Target, a DUF721 domain-containing protein (possibly a single domain of it): MALDFIINFDNQQSEIFTMSEDLHGKIFSTSTCWKSLKQLKRIRDYYTVNVVFNASNLAILITDLTQIMSQIENFTPELQRIIITLKQKNIKQLRVTGD

Starting antibody Fv, heavy and light variable domains: VH: QVQLVQSGAEVKKPGSSVKVSCKASGYTFNNHAMSWVRQAPGQGLEWIGGIVPLILFTNYNAKFQGRVTITVDKSTTTAYMELSSLRSEDTAVYFCARNNPRTWSHAMDVWGQGTTVTVSS VL: DIQMTQSPSSLSASVGDRVTITCKASQSIDDDLAWYQQKPGKAPKFLIYAASNRASGVPDRFSGSGSGTDFTLTISSLQPEDFATYFCQQADYLPKTFGQGTKLEIK

Co-folded model of the target and the binder:
């Protein structure tokens, strides 16, 4: 089971990818400061999440994800790939939904 | 302990550029976002932009987009803010300030002492 | 951009008074609001985060409350060292924006 990340670009094209359940669990663990990361917190509720990030709060989400990365006990290439994908230019919005 | 020490005051002519430095010490530089904020004389605070040093991710206030560049030198734990095409309304005190993700990620817990930039002909 | 509007712009009060400063956001920011204290010629000092939590070393006479669009900073018993300008800040959205400030003068 995974979270779906749906990127819509300014040119009306889309990209979809997922965050695995294992990575989500590492992010929202007691070892990280996720409770203080307001945009990241919005994707915590795995089964009911359906949230939209505009360009402004997507930038904050990227910052949140980067700051949490230093707190994850096992570094994951998956988180790096997600951050790189979200840093692409001309993203109009990001929707995150649970399965 | 945690300190942000900024470069000295600058007097500039309109149309020129200024580059302010902010030397960080007492913490792991790469792990904290850094913001630049300015305050014109007798005015409030205005966020210019910020950087996440670990991945060199920058965000700028659209008001300054195209005129501002925020960079870091990880080896000297120093952040820089360069503002170009200076105008008289850019006269202000410029602050660097860091985030603390352990308590709150987007407010600024430690501030530099400020750098006065005066733009006059 | 989210506009932050503080009220009042200035006030005068006596030592021992209870003072209240308000901050209104132009749209909901949940509880992602900070308060800062700034004395003349100094950098802002971090005071309150997440609307209601005191920063380390901040006296308990300072308290914050609110969520959504309406927020309040209260000083329960004003001290001489509390003479300053106070700013609210939202960081839920970019650009990060500050209220215009409230100047607190002691009579």
């Amino acid at each position: 089971m995974a979270l779906d990340f749906i990127i819509n670009f300014d040119n009306q094209q889309s990209e979809i990818f997922t965050m695995s359940e294992d990575l989500h669990g590492k992010i929202f663990s007691t070892s990280t400061c996720w409770k203080s990361l307001k945009q990241l917190k919005r994707i915590r509720d795995y089964y009911t999440v359906n949230v939209v990030f505009n360009a402004s709060n997507l930038a904050i989400l990227i910052t949140d994800l980067t700051q949490i990365m230093s707190q994850i006990e096992n570094f994951t290439p998956e988180l790096q790939r997600i951050i790189i994908t979200l840093k692409q230019k001309n993203i109009k919005q990001l929707r995150v939904t649970g399965d | 302990q945690v300190q942000l020490v900024q470069s000295g005051a600058e007097v500039k002519k309109p149309g020129s550029s200024v580059k302010v430095s902010c030397k960080a010490s007492g913490y792991t530089f790469n792990n904290h976002a850094m913001s630049w904020v300015r305050q014109a004389p007798g005015q409030g605070l205005e966020w210019i932009g910020g950087i996440v040093p670990l991945i060199l991710f920058t965000n700028y206030n659209a008001k300054f987009q195209g005129r501002v560049t925020i960079t870091v030198d990880k080896s000297t734990t120093t952040a820089y803010m360069e503002l170009s095409s200076l105008r008289s309304e850019d006269t202000a005190v410029y602050f660097c300030a860091r985030n603390n993700p352990r308590t709150w990620s987007h407010a600024m817990d430690v501030w530099g002492q400020g750098t006065t930039v005066t733009v006059s002909s | 951009d989210i506009q932050m509007t503080q009220s009042p712009s200035s006030l005068s009060a006596s030592v021992g008074d209870r003072v209240t400063i308000t901050c209104k956001a132009s749209q909901s920011i949940d509880d992602d609001l900070a308060w800062y204290q700034q004395k003349p010629g100094k950098a802002p000092k971090f005071l309150i985060y997440a609307a209601s939590n005191r920063a380390s070393g901040v006296p308990d006479r300072f308290s914050g409350s609110g969520s959504g669009t309406d927020f309040t900073l209260t000083i329960s018993s004003l001290q001489p060292e509390d003479f300053a300008t106070y700013f609210c800040q939202q960081a839920d959205y970019l650009p990060k924006t500050f209220g215009q400030g409230t100047k607190l003068e002691i009579k």

The site was largely helical. Heavy CDR-H2 laid hydrophobic side chains across target Ala59, Ile62, Thr63, Thr66 and Lys87, while CDR-H3 reached target Cys33, Ser36, Leu37, Ile60, Asp64 and Gln67. Light-chain aspartates faced target Lys38 and Gln39. Residues are numbered sequentially along each chain, not by an antibody scheme, and antibody residues are marked heavy or light. All structures and outcomes were model predictions, and experiments might show something different.

Trial 1 made light p.Asp31Met in CDR-L1, where the aspartate had formed a salt bridge with target Lys38. The variant ranked worse than the start, which remained the parent sequence. The model could not place it reliably, so the loss of a negative charge near the lysine was only a plausible cause.

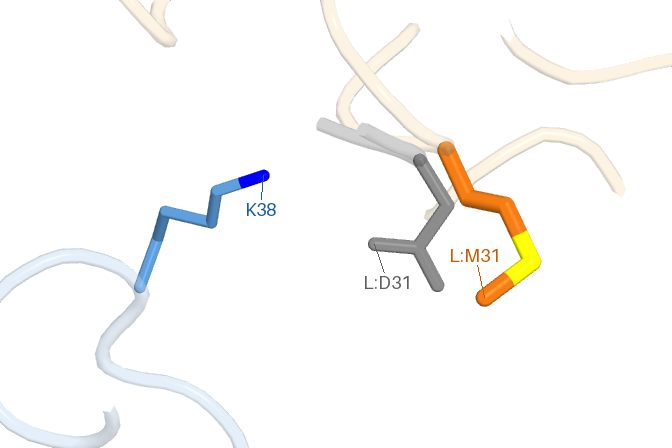
Light p.Asp31Met beside target Lys38, with the old side chain gray, the new one orange and the target blue. Only one of the repeated predictions is pictured each time, with dashes for its possible hydrogen bonds; a bond that most other predictions lack is treated as absent in the text.

Trial 2 introduced heavy p.Phe57Ile in CDR-H2. The phenylalanine had rested against target Ala59, Ile62 and Lys87. This variant scored far below the parent sequence. No dependable bound structure emerged, but a shorter, branched side chain may have been unable to cover the same surface as the flat ring.

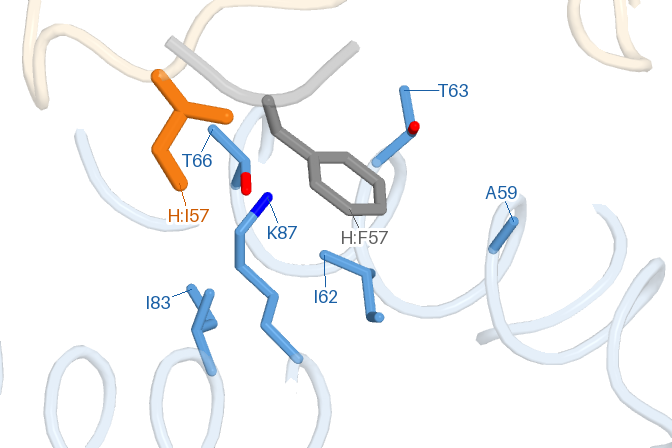
Heavy p.Phe57Ile with target Ala59, Ile62, Thr63 and Lys87.

In trial 3, light p.Ala91Gly removed a methyl group from a CDR-L3 residue that only grazed target Ile60. It ranked better and became the parent sequence. Glycine's own contact stayed marginal, but heavy Trp104 now packed against target Lys38, and light Asp92 traded a backbone hydrogen bond to target Gln39 for a salt bridge with that lysine. Extra room or flexibility may have let the loops resettle.

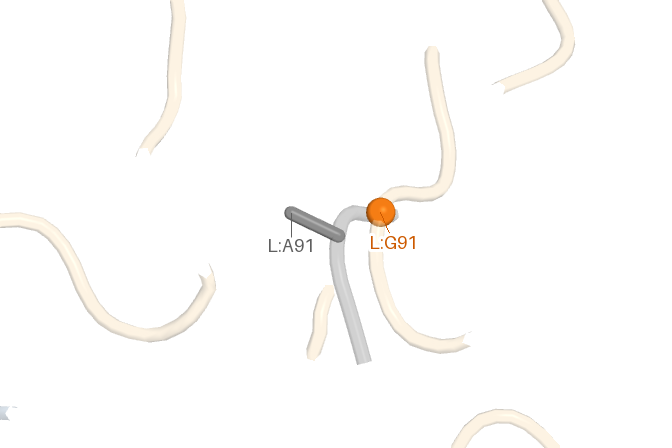
Light p.Ala91Gly, with no target residue near enough to be drawn.

Trial 4 tested heavy p.Trp104Ser in CDR-H3. The tryptophan had lain against target Ser36 and Lys38, its backbone hydrogen-bonded to that of Ser36. By the model, the variant was more likely to bind, and the change was carried forward. The backbone bond survived without the packing, suggesting that the main chain mattered here and the bulky ring was dispensable.

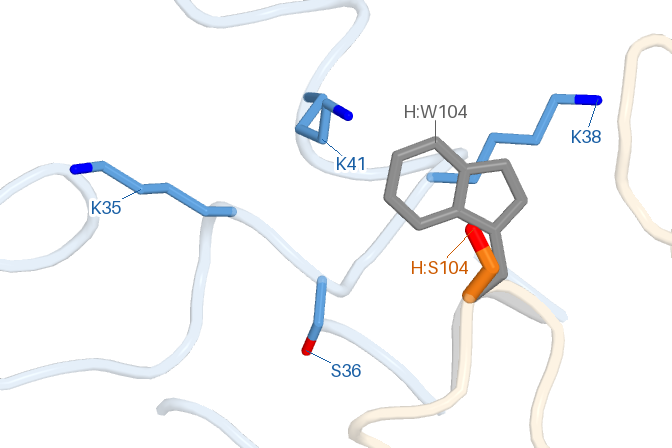
Heavy p.Trp104Ser near target Lys35, Ser36, Lys38 and Lys41.

Trial 5 was heavy p.Ile55Phe, at a CDR-H2 residue that touched target Thr66 and made a backbone hydrogen bond to target Lys87. It ranked far worse than the parent sequence. The model found no convincing placement, possibly because the ring was too large for the space.

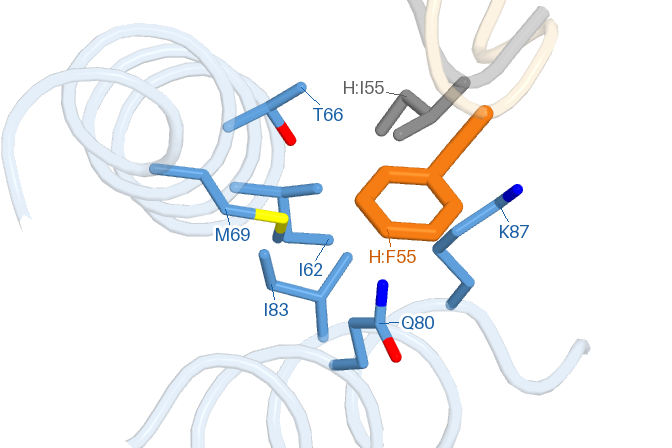
Heavy p.Ile55Phe among target Ile62, Thr66, Met69, Ile83 and Lys87.

In trial 6, light p.Asp30Gln replaced a CDR-L1 aspartate that both packed against and formed a salt bridge with target Lys38. The change was expected to hurt. Glutamine kept the packing and hydrogen-bonded to the lysine, but the light Asp92 salt bridge also disappeared. Weaker charge pairing probably outweighed a new contact between heavy Arg102 and target Cys33.

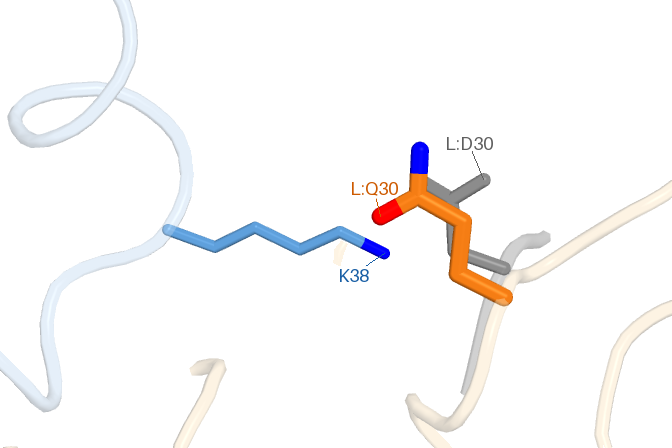
Light p.Asp30Gln beside target Lys38.

Trial 7 made heavy p.Ile55Val, shortening the side chain that met target Thr66. The variant ranked about level with the parent sequence, which was retained. Valine preserved that contact and the backbone bond to target Lys87, and also touched target Ile83. A compact, branched hydrocarbon seemed sufficient.

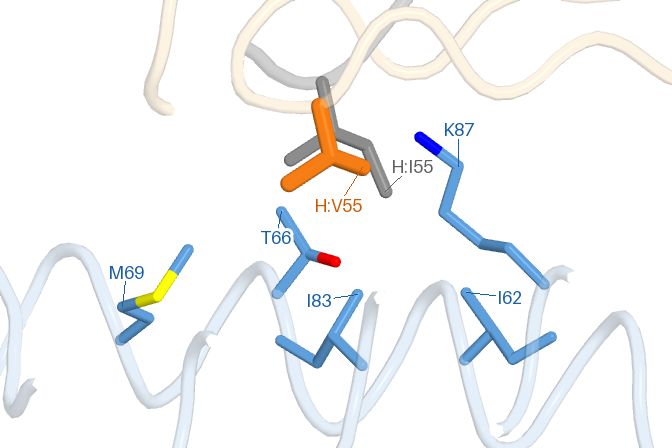
Heavy p.Ile55Val with target Thr66, Ile83 and Lys87.

Trial 8, heavy p.Ile55Gln, put an amide at the same position by target Thr66 and Lys87. It scored far below the parent sequence. Glutamine held those contacts and reached target Met69, while heavy Pro101 and Arg102 met target Cys33 and heavy Ser104 lost its bond to target Ser36. A polar group was probably poorly suited to this rather hydrophobic patch.

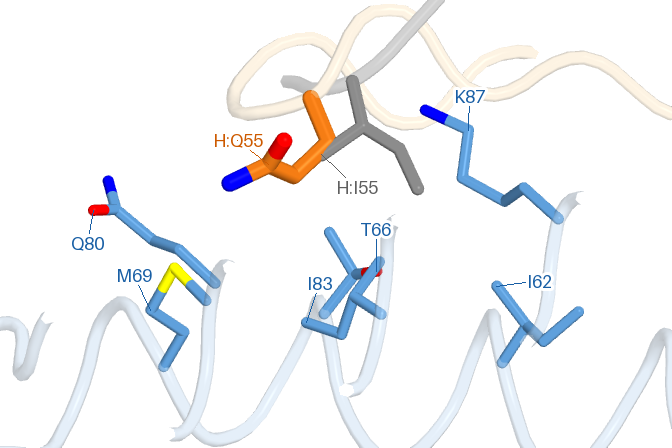
Heavy p.Ile55Gln with target Thr66, Met69, Ile83 and Lys87.

Trial 9 introduced heavy p.Ser104Asp, where serine had paired backbone to backbone with target Ser36. The model judged the variant less likely to bind. Aspartate merely brushed that residue, although heavy Ala33 gained a backbone bond to target Gln67 and heavy Arg102 contacted target Cys33. The charge may have unsettled the local backbone pairing.

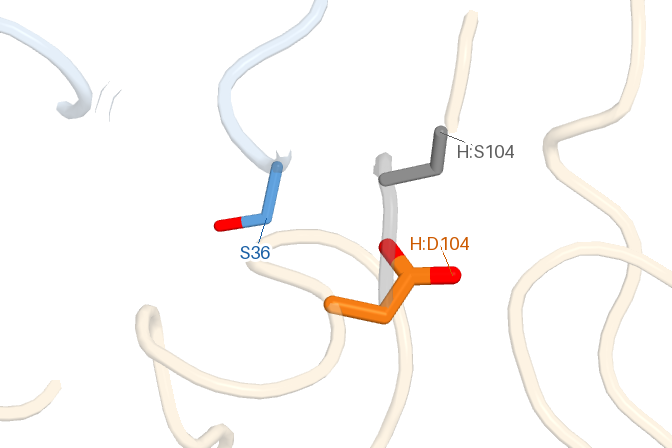
Heavy p.Ser104Asp beside target Ser36.

In trial 10, heavy p.Arg102Tyr replaced a CDR-H3 arginine in only glancing contact with target Cys33 and Ser36. It ranked worse. Tyrosine settled against the cysteine, but heavy His106 lost its packing with target Thr63, so accommodating the ring may have disturbed the rest of the loop.

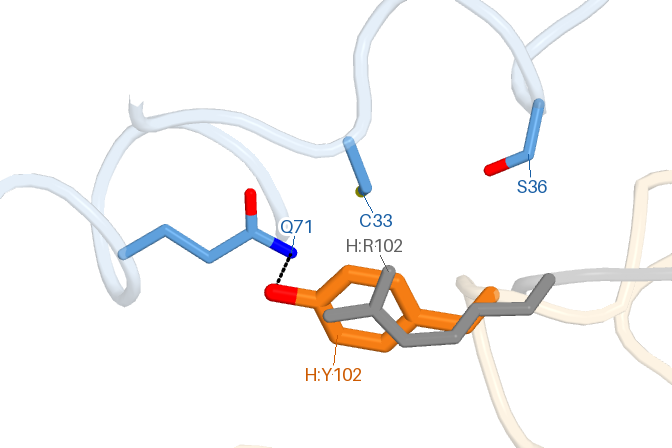
Heavy p.Arg102Tyr near target Cys33, Ser36 and Gln71.

Trial 11 tested heavy p.Pro101Thr. This CDR-H3 proline had sat against target Gln67 and made a backbone hydrogen bond to target Ser36. By the model, the variant was far less likely to bind. Without a trustworthy structure the cause remained uncertain, though proline's constrained backbone may have been holding the loop in shape.

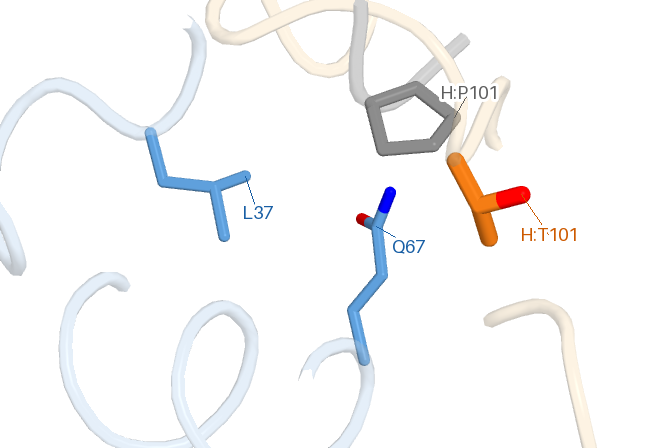
Heavy p.Pro101Thr with target Leu37 and Gln67.

Trial 12 made heavy p.Pro101Trp, again replacing the proline by target Ser36 and Gln67. It ranked far worse than the parent sequence. Tryptophan kept those contacts and added target Cys33 and Gln71. Heavy His106 left target Thr63, and light Asp31 replaced light Asp92 in bridging to target Lys38. The added surface apparently could not compensate for losing proline's geometry.

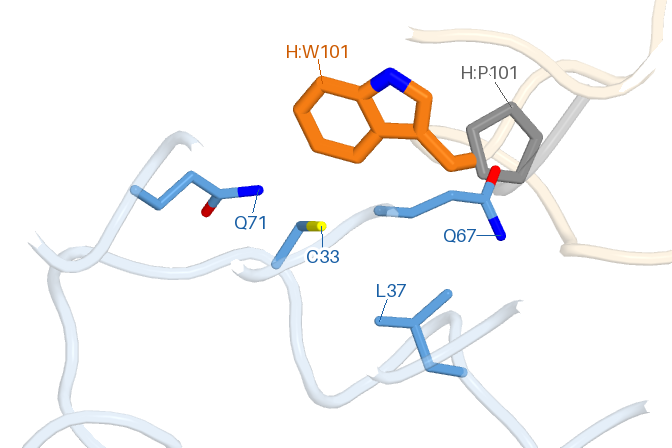
Heavy p.Pro101Trp with target Cys33, Leu37, Gln67 and Gln71.

Trial 13 combined heavy p.Asn31Ser in CDR-H1 with light p.Tyr93Glu in CDR-L3. The asparagine had skimmed target Gln67 and Ser70, and the tyrosine target Ser56, Asn57 and Ile60. The variant scored above the parent sequence and replaced it. Heavy Ser31 made a backbone hydrogen bond to target Gln67, while light Glu93 stayed at the fringe of target Asn54, Ser56 and Ile60. The new bond may have helped, but neither change was tested alone.

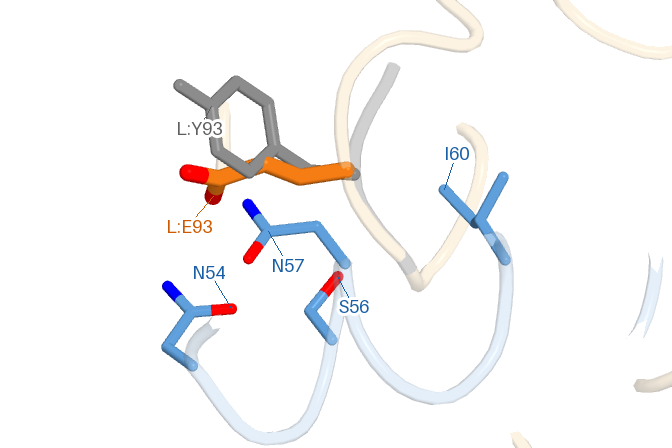
Light p.Tyr93Glu near target Asn54, Ser56, Asn57 and Ile60.

In trial 14, heavy p.Pro101Phe placed an aromatic ring where proline had met target Ser36 and Gln67. The change was expected to hurt. Phenylalanine reproduced those contacts, but heavy Ser31 and Ser104 lost their backbone bonds to the target. This again suggested that proline helped position the residues around it.

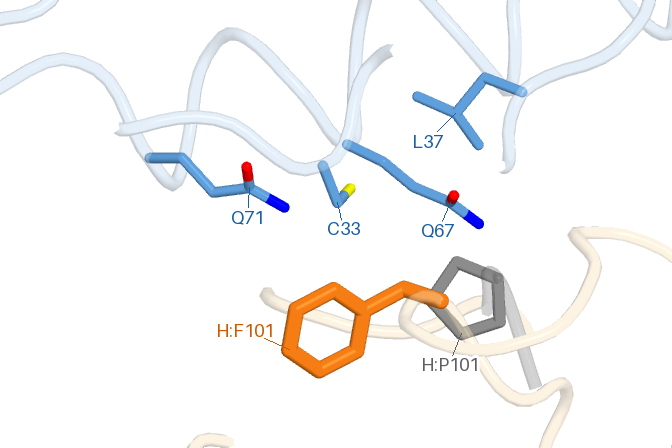
Heavy p.Pro101Phe with target Cys33, Leu37, Gln67 and Gln71.

Trial 15 was light p.Leu94Trp in CDR-L3. Leucine had leaned on target Ile60 and made a backbone hydrogen bond to target Ser56. The variant scored far below the parent sequence. Tryptophan retained these interactions and added target Ala59, so the contacts did not explain the drop, though crowding was possible.

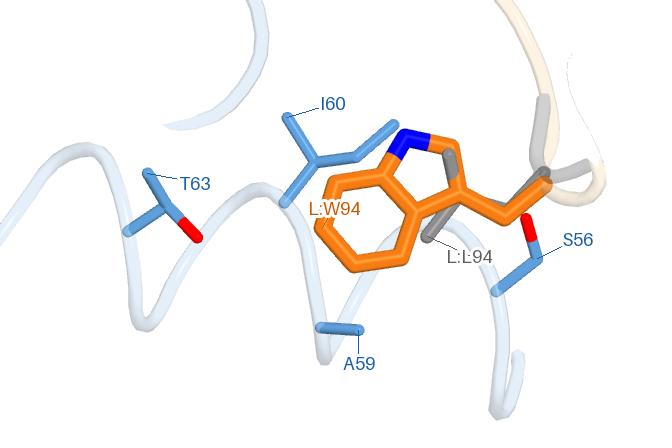
Light p.Leu94Trp with target Ser56, Ala59, Ile60 and Thr63.

Trial 16, heavy p.Phe57Trp, enlarged the ring lying on target Ala59, Ile62 and Lys87. It ranked worse. Tryptophan covered the same residues and light Glu93 packed against target Ser56, but heavy Ile55 lost its backbone bond to target Lys87. The larger ring may have nudged CDR-H2 out of position, although it cost less than isoleucine had.

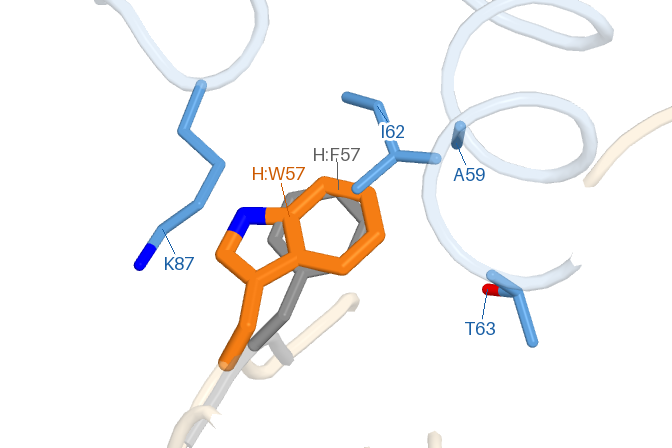
Heavy p.Phe57Trp with target Ala59, Ile62, Thr63 and Lys87.

Trial 17 paired heavy p.Leu54Trp in CDR-H2 with heavy p.His106Val in CDR-H3. Leucine had contacted target Thr66 and Met69, while histidine had touched target Thr63 and hydrogen-bonded to target Asp64. The ranking was essentially unchanged, and the parent sequence stayed. Tryptophan extended to target Ser70, whereas valine made no lasting contact. Heavy Ser31 switched its hydrogen bonding from target Gln67 to Ser70, heavy Ala33 and Asn99 bonded to target Gln67, and heavy Ser104 lost its bond to target Ser36. Gains and losses may have cancelled, but the two changes could not be separated.

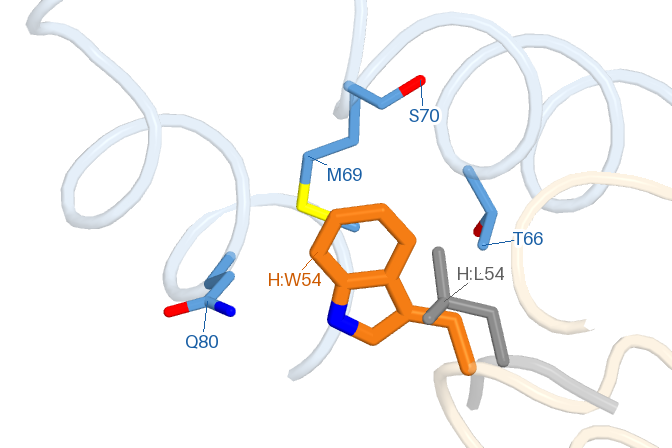
Heavy p.Leu54Trp near target Thr66, Met69, Ser70 and Gln80.

Trial 18 made heavy p.Ile55Thr, where isoleucine now touched target Thr66 and Ile83 and kept its backbone bond to target Lys87. The variant ranked far worse. Threonine lost the target Ile83 contact, heavy Ser31 and Ser104 lost their backbone bonds, and heavy Arg102 met target Cys33. Since the similarly shaped valine had been tolerated, the polar hydroxyl was the likely cause.

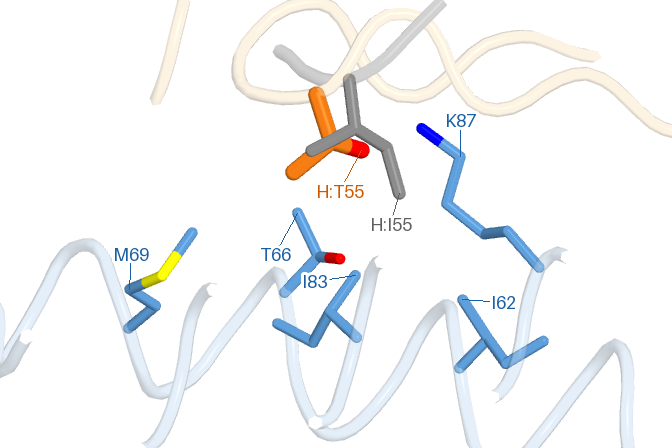
Heavy p.Ile55Thr with target Thr66, Met69, Ile83 and Lys87.

The best design came from trial 13 and carried heavy p.Asn31Ser and p.Trp104Ser with light p.Ala91Gly and p.Tyr93Glu. It ranked far better than the start, and its interface was predicted with moderate confidence.

Final sequence: VH: QVQLVQSGAEVKKPGSSVKVSCKASGYTFNSHAMSWVRQAPGQGLEWIGGIVPLILFTNYNAKFQGRVTITVDKSTTTAYMELSSLRSEDTAVYFCARNNPRTSSHAMDVWGQGTTVTVSS VL: DIQMTQSPSSLSASVGDRVTITCKASQSIDDDLAWYQQKPGKAPKFLIYAASNRASGVPDRFSGSGSGTDFTLTISSLQPEDFATYFCQQGDELPKTFGQGTKLEIK

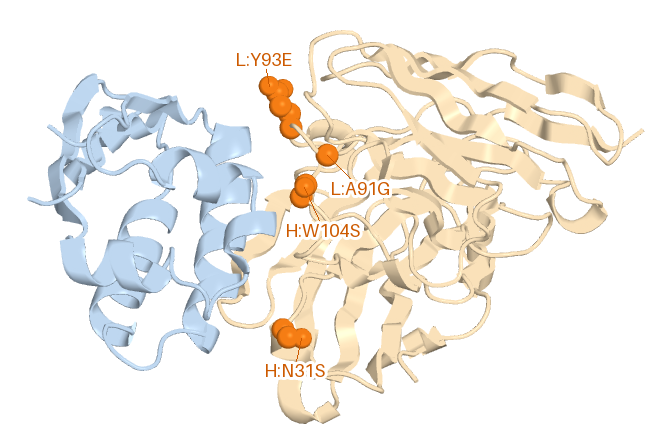
The whole final complex, with the target pale blue, the antibody pale orange and side chains that differ from the start as orange spheres.

Against this target, the predictions favored closely sized hydrophobic side chains on the helical surface. Heavy position 55, by target Thr66 and Ile83, suited isoleucine or valine and fared badly with the polar and aromatic alternatives. Heavy position 57 preferred phenylalanine across target Ala59, Ile62 and Lys87, and light position 94 preferred leucine to tryptophan on target Ile60. Heavy Val52, Leu54 and His106 completed this surface but were not varied individually.

Around target Ser36 and Gln67, the model favored backbone hydrogen bonds, with proline at heavy 101 and a small, neutral serine at heavy 104. Heavy Ser31 was supported only together with light Glu93. Target Lys38 called for an acidic cluster: light Asp30, Asp32 and Asp92 formed salt bridges with it, glycine at light 91 appeared to assist, and neutral replacements at light 30 or 31 ranked worse. The predictions argued against removing those charges, replacing the proline or adding bulk merely to touch more of the target, since larger rings often gained contacts and still ranked lower.